The target is an archaeal DNA-binding transcriptional regulator of the Lrp family, possibly a single domain of it.

Target sequence: MSVGFVLINVTPGKERDVFDLLLKEPDIPEIYPLFGEYDLIAKVMVKDFDQLSDIVFNRIRKINGVTDTKTLTGGKF

Starting nanobody, numbered sequentially along the chain: QLQLVESGGGLVQAGGSMRLSCAASRNFGPNSAGWHRQAPGKQRELVAKILGSYIYYADSVKGRFTISRDNTKNTVYLQMNSLKVEDTAVYYCAASNLLDLDEYWGQGTQVTVSS

All structures and binding outcomes described here are computed predictions, not laboratory measurements.

## Mutant 1: Asp100Thr

Asp100Thr, in the binder's CDR3, underperforms the starting design in silico. It removes a negative charge, but neither version docks convincingly, so contacts cannot explain the result. The starting design remains the reference, the best so far.

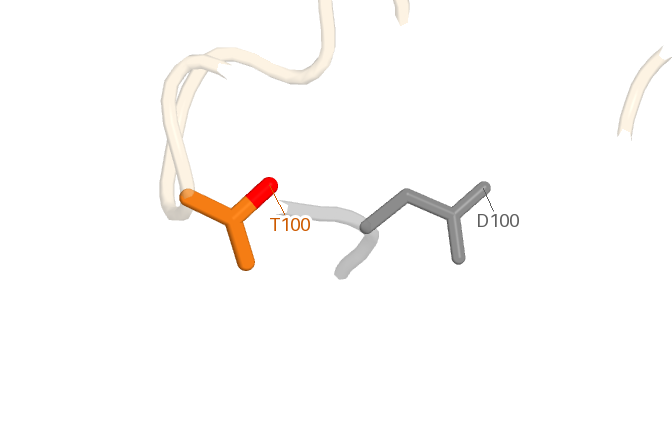
Asp100Thr, with the old binder laid onto the new pose, shows the old side chain in gray and the new in orange, while target residues, otherwise blue, are too distant to appear. Only one of the repeated predictions is pictured each time, with dashes for its possible hydrogen bonds; only those that persist from model to model count as bonds in the text.

## Mutant 2: Asn97Thr

The CDR3 mutation Asn97Thr is predicted to improve binding and becomes the reference. The binder now adopts a defined pose, with the backbone of Thr97 hydrogen-bonded to target Lys43. Threonine branches close to the backbone, so it may help by restricting the loop's shape.

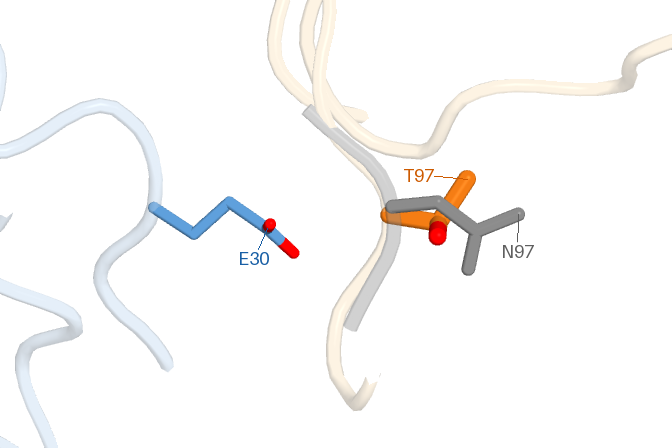
Asn97Thr beside target Glu30.

## Mutant 3: Gly52Leu

With Gly52Leu in CDR2, computed binding goes up. Glycine makes no lasting contact, whereas leucine rests against target Tyr32, whose ring suits a nonpolar partner. Elsewhere, binder Asn31 and the Thr97 backbone gain hydrogen bonds to target Glu30, and binder Leu98 meets target Phe5, suggesting that the whole interface settles. The mutation is kept.

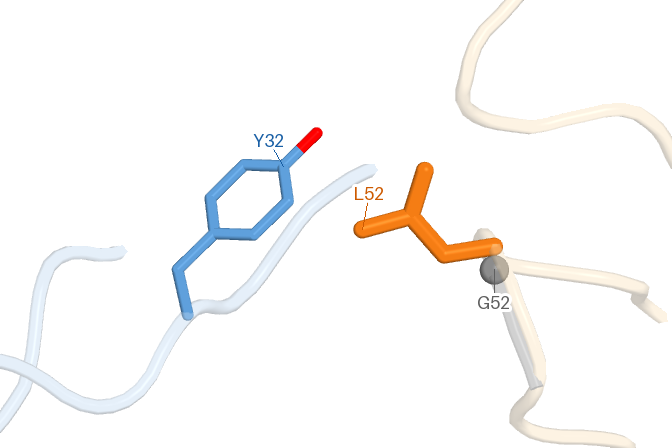
Gly52Leu beside target Tyr32.

## Mutant 4: Leu51Ile and Asp100Asn

Leu51Ile in CDR2 and Asp100Asn in CDR3 are together predicted to be highly damaging. In the reference, Leu51 nestles among target Leu23, Glu30, Ile31 and Tyr32, and the Asp100 backbone hydrogen-bonds to target Lys43. The mutant cannot be placed reliably and is dropped. Altered branching, lost charge or both could be responsible.

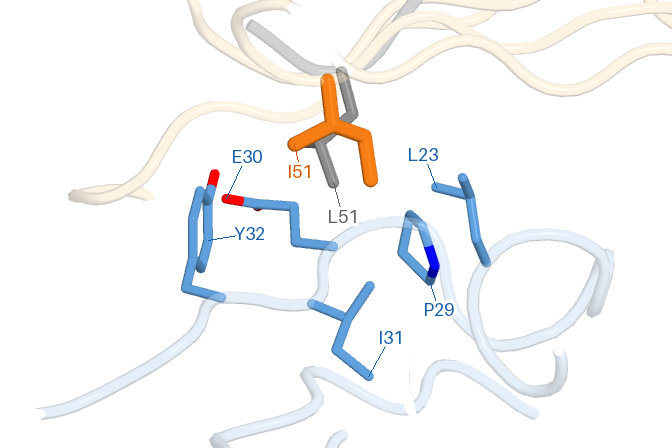
Leu51Ile among target Leu23, Pro29, Glu30, Ile31 and Tyr32.

## Mutant 5: Asn31Arg

Asn31Arg, in CDR1, sends computed binding sharply down. Asn31 hydrogen-bonds to target Glu30 and Tyr32, and with arginine the pose becomes uncertain. Although arginine could pair with glutamate, it is probably too long for this spot. Asparagine stays.

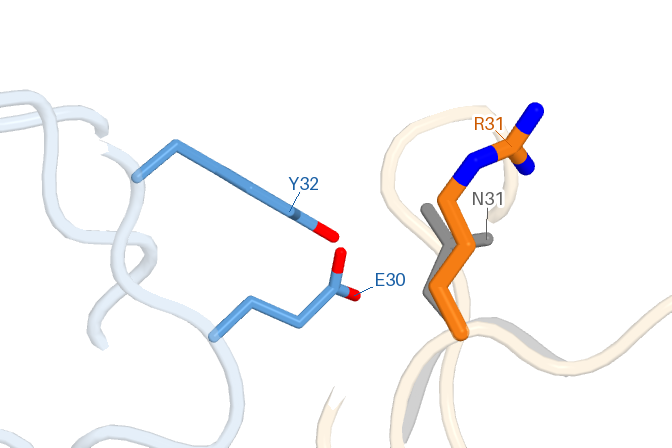
Asn31Arg with target Glu30 and Tyr32.

## Mutant 6: Lys49Arg

The CDR2 mutant Lys49Arg is predicted to bind more weakly. Lysine lies against target Leu23 and hydrogen-bonds to the backbone of Leu23 and Ile28. Arginine adds bonds to the target backbone at Glu25 and Pro26 and shifts its packing to Pro29. However, binder Thr97 loses its bond to target Glu30, and binder Leu98 leaves target Phe5. The local gains seem to come at CDR3's expense, and lysine is retained.

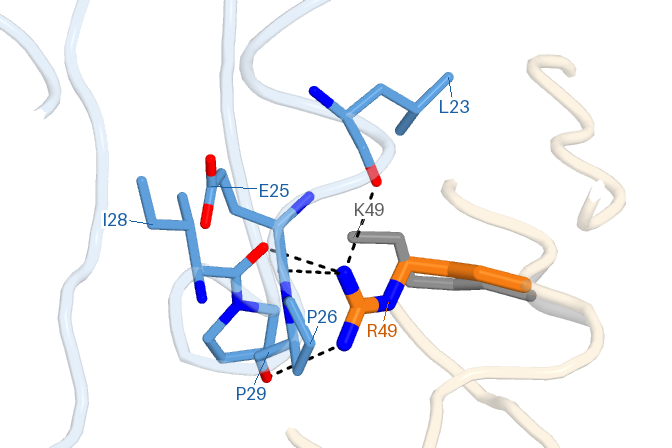
Lys49Arg with target Leu23, Glu25, Pro26, Ile28 and Pro29.

## Mutant 7: Tyr56Met and Thr97Ser

Combining Tyr56Met in CDR2 with Thr97Ser in CDR3 leaves computed binding about level. Methionine covers target Leu23 and Lys24 as tyrosine does, while serine keeps the backbone bond to target Lys43 but not to Glu30. Binder Leu98 loses target Phe5, and binder Glu103 gains target Pro29. These shifts may offset each other, and the reference stands.

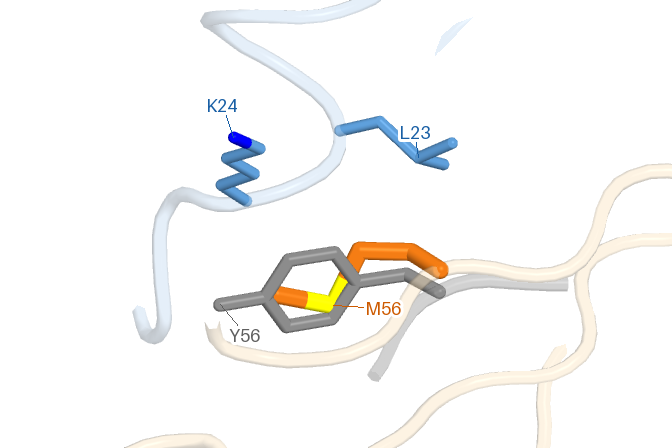
Tyr56Met with target Leu23 and Lys24.

## Mutant 8: Ser96Tyr

Ser96Tyr, in CDR3, is predicted to impair binding severely. The small serine sits against target Pro29 and hydrogen-bonds to Glu30 and Lys43. Tyrosine carries its hydroxyl beyond a bulky ring that probably does not fit. No credible complex emerges, so serine remains.

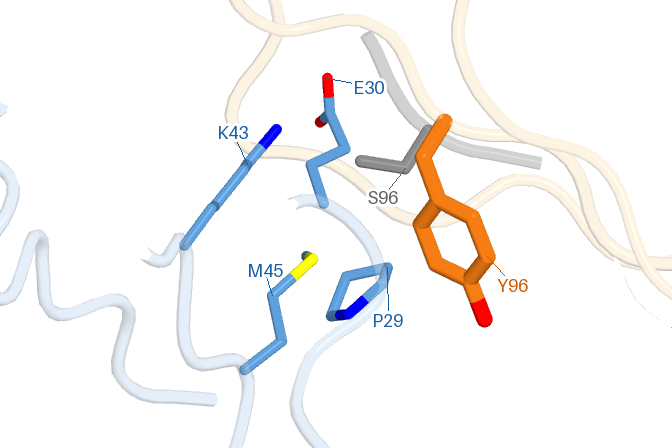
Ser96Tyr with target Pro29, Glu30, Lys43 and Met45.

## Mutant 9: Glu103Trp

Glu103Trp, also in CDR3, outperforms the reference in silico and replaces it. Glutamate touches only target Met45, while tryptophan spreads across Asp27, Pro29 and Met45. Its broad ring plausibly suits the nonpolar proline and methionine, and removing a negative charge near Asp27 may also help.

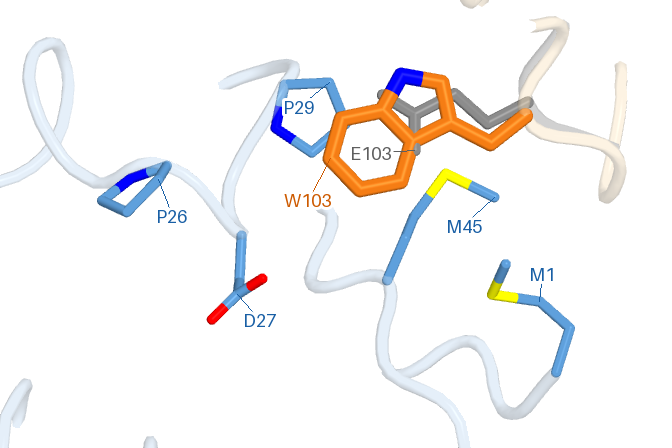
Glu103Trp with target Met1, Pro26, Asp27, Pro29 and Met45.

## Mutant 10: Ser96Trp

With Ser96Trp in CDR3, computed binding falls steeply. In the current reference, serine contacts target Pro29 and hydrogen-bonds to Glu30. Tryptophan, like tyrosine, leaves the binder without a dependable pose, strengthening the inference that space is tight. The mutant is discarded.

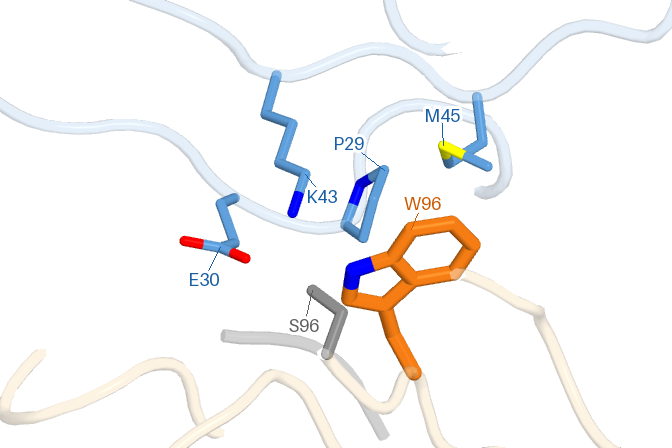
Ser96Trp with target Pro29, Glu30, Lys43 and Met45.

## Mutant 11: Gly29Asn and Tyr54Trp

The pairing of Gly29Asn in CDR1 and Tyr54Trp in CDR2 is predicted to be advantageous, and both are carried forward. Binder position 29 has no persistent contact before or after. At 54, tryptophan keeps tyrosine's contacts with target Phe19 and Leu23 and extends to Tyr32 and Pro33. Wider hydrophobic coverage is a plausible explanation, but neither mutation is tested alone.

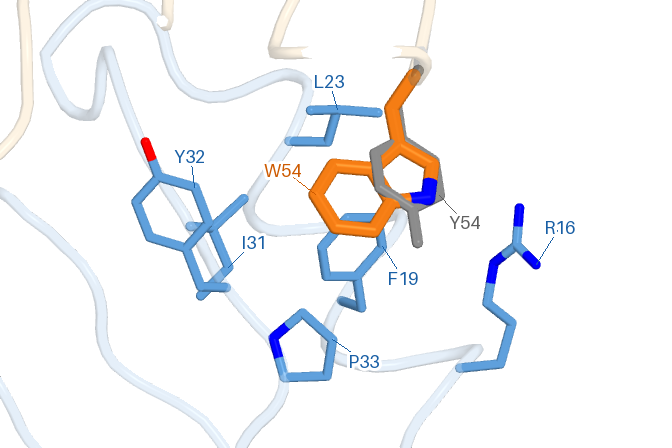
Tyr54Trp with target residues including Phe19, Leu23, Tyr32 and Pro33.

## Mutant 12: Leu51Arg

Leu51Arg, in CDR2, underperforms by a wide margin in silico. Leucine fits against target Leu23, Glu30, Ile31 and Tyr32, whereas the mutant finds no reliable placement. A long, charged side chain is probably hard to bury in this largely nonpolar site, even with Glu30 nearby. Leucine stays.

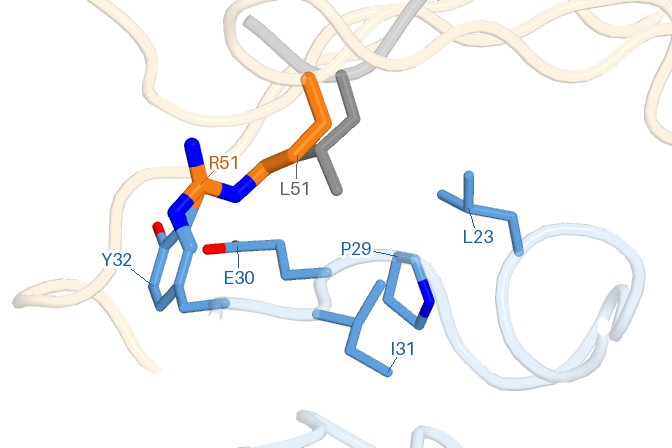
Leu51Arg among target Leu23, Pro29, Glu30, Ile31 and Tyr32.

## Mutant 13: Ser53Gly

Ser53Gly, in CDR2, is predicted to be tolerated, with no clear gain or loss. Neither residue steadily engages the target, which may be why removing the side chain matters little. The reference is unchanged.

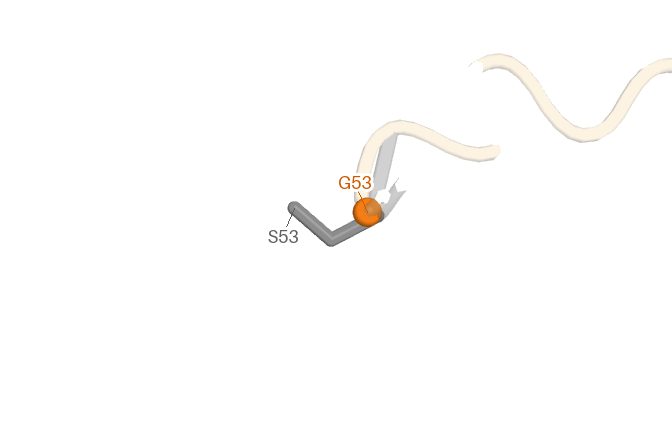
Ser53Gly, with no target residue near enough to draw.

## Mutant 14: Trp54Val and Tyr56Gln

The CDR2 double mutant Trp54Val and Tyr56Gln is predicted to bind far more weakly and is set aside. In the reference, Trp54 covers target Phe19, Leu23, Tyr32 and Pro33, and Tyr56 lies along Leu23 and Lys24. Without these rings the docking becomes uncertain, probably because too much hydrophobic contact is lost. Each mutation's share is unknown.

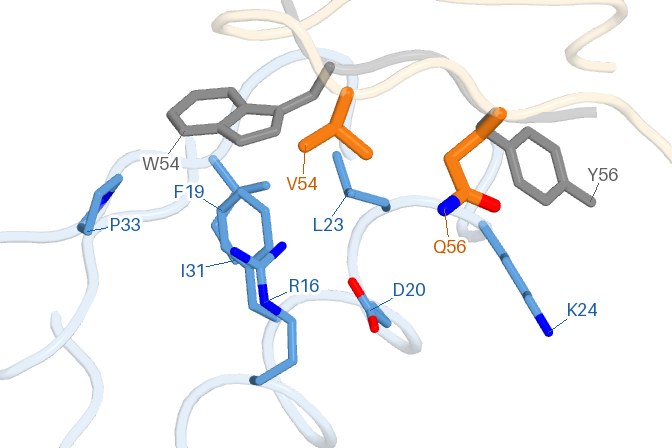
Trp54Val and Tyr56Gln with target residues including Phe19, Leu23, Lys24 and Pro33.

## Mutant 15: Ala33Met and Asp102Asn

Ala33Met in CDR1 with Asp102Asn in CDR3 roughly matches the reference in silico, and neither is adopted. Binder position 33 makes no sustained contact either way. Asn102 gives up aspartate's salt bridge to target Lys76 and only grazes Lys43 and Met45. Binder Ser96 gains packing against target Glu30, while binder Ser32 loses its packing against target Pro29.

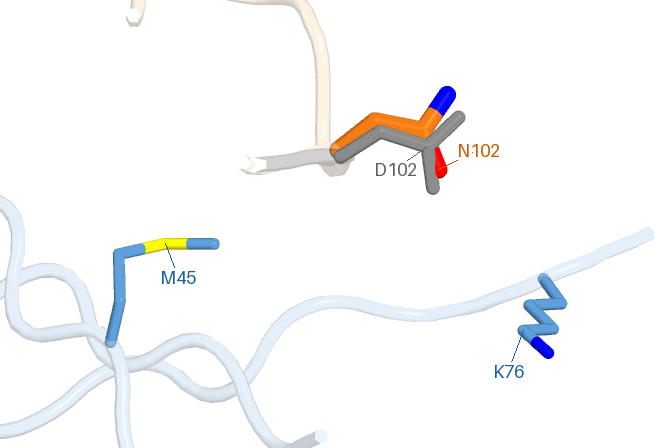
Asp102Asn in the double mutant, with target Met45 and Lys76.

## Mutant 16: Asp102Asn

With Asp102Asn alone, computed binding is essentially unchanged, and the reference holds. The salt bridge to target Lys76 again disappears, leaving a glancing contact with Met45, and binder Ser96 again gains packing against target Glu30. Either the bridge contributes little, as is common for solvent-exposed charge pairs, or the new packing compensates.

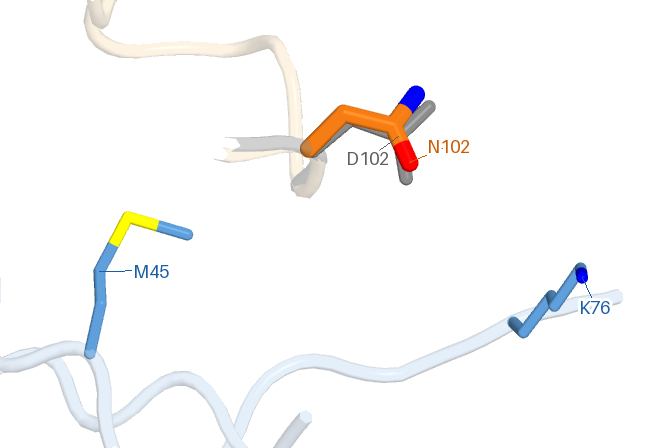
Asp102Asn alone, with target Met45 and Lys76.

## What the predictions favor

The best design is mutant 11, which carries Gly29Asn, Gly52Leu, Tyr54Trp, Asn97Thr and Glu103Trp. It far outperforms the starting nanobody in silico, and its interface is predicted with confidence.

Final sequence: QLQLVESGGGLVQAGGSMRLSCAASRNFNPNSAGWHRQAPGKQRELVAKILLSWIYYADSVKGRFTISRDNTKNTVYLQMNSLKVEDTAVYYCAASTLLDLDWYWGQGTQVTVSS

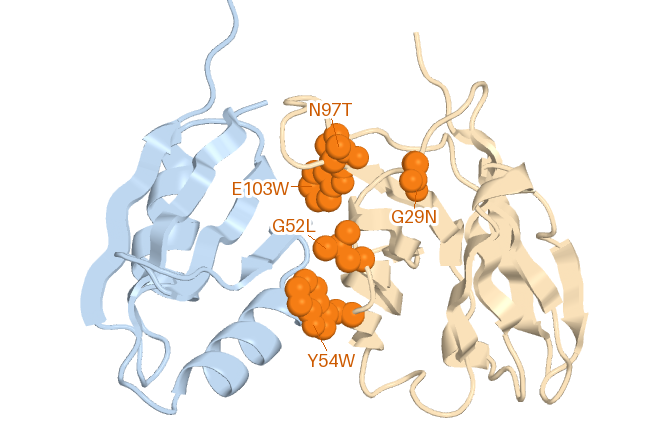
The final complex, with the target pale blue, the binder pale orange and side chains that differ from the start as orange spheres.

In CDR2, the predictions favor hydrophobic side chains over the target patch around Phe19, Leu23 and Tyr32: leucines at binder positions 51 and 52 and a large aromatic at 54. Tyrosine suits 56, where methionine also appears tolerated. In CDR3, they favor tryptophan at 103 over target Pro29 and Met45. Binder Leu98 and Leu101 cover target Phe5, though neither is varied here.

Around target Glu30 and Lys43, they favor compact polar residues, namely binder Asn31, Ser96 and Thr97, with the last bonding through its backbone. Lysine is preferred to arginine at binder position 49, against the target backbone. Binder positions 33 and 53 and the charge at 102 seem to matter little.

The changes to avoid, by these predictions, are bulky rings at binder position 96, arginine at 31 or 51, and losing both aromatics at 54 and 56. Even the conservative-looking combination of Leu51Ile and Asp100Asn is strongly disfavored.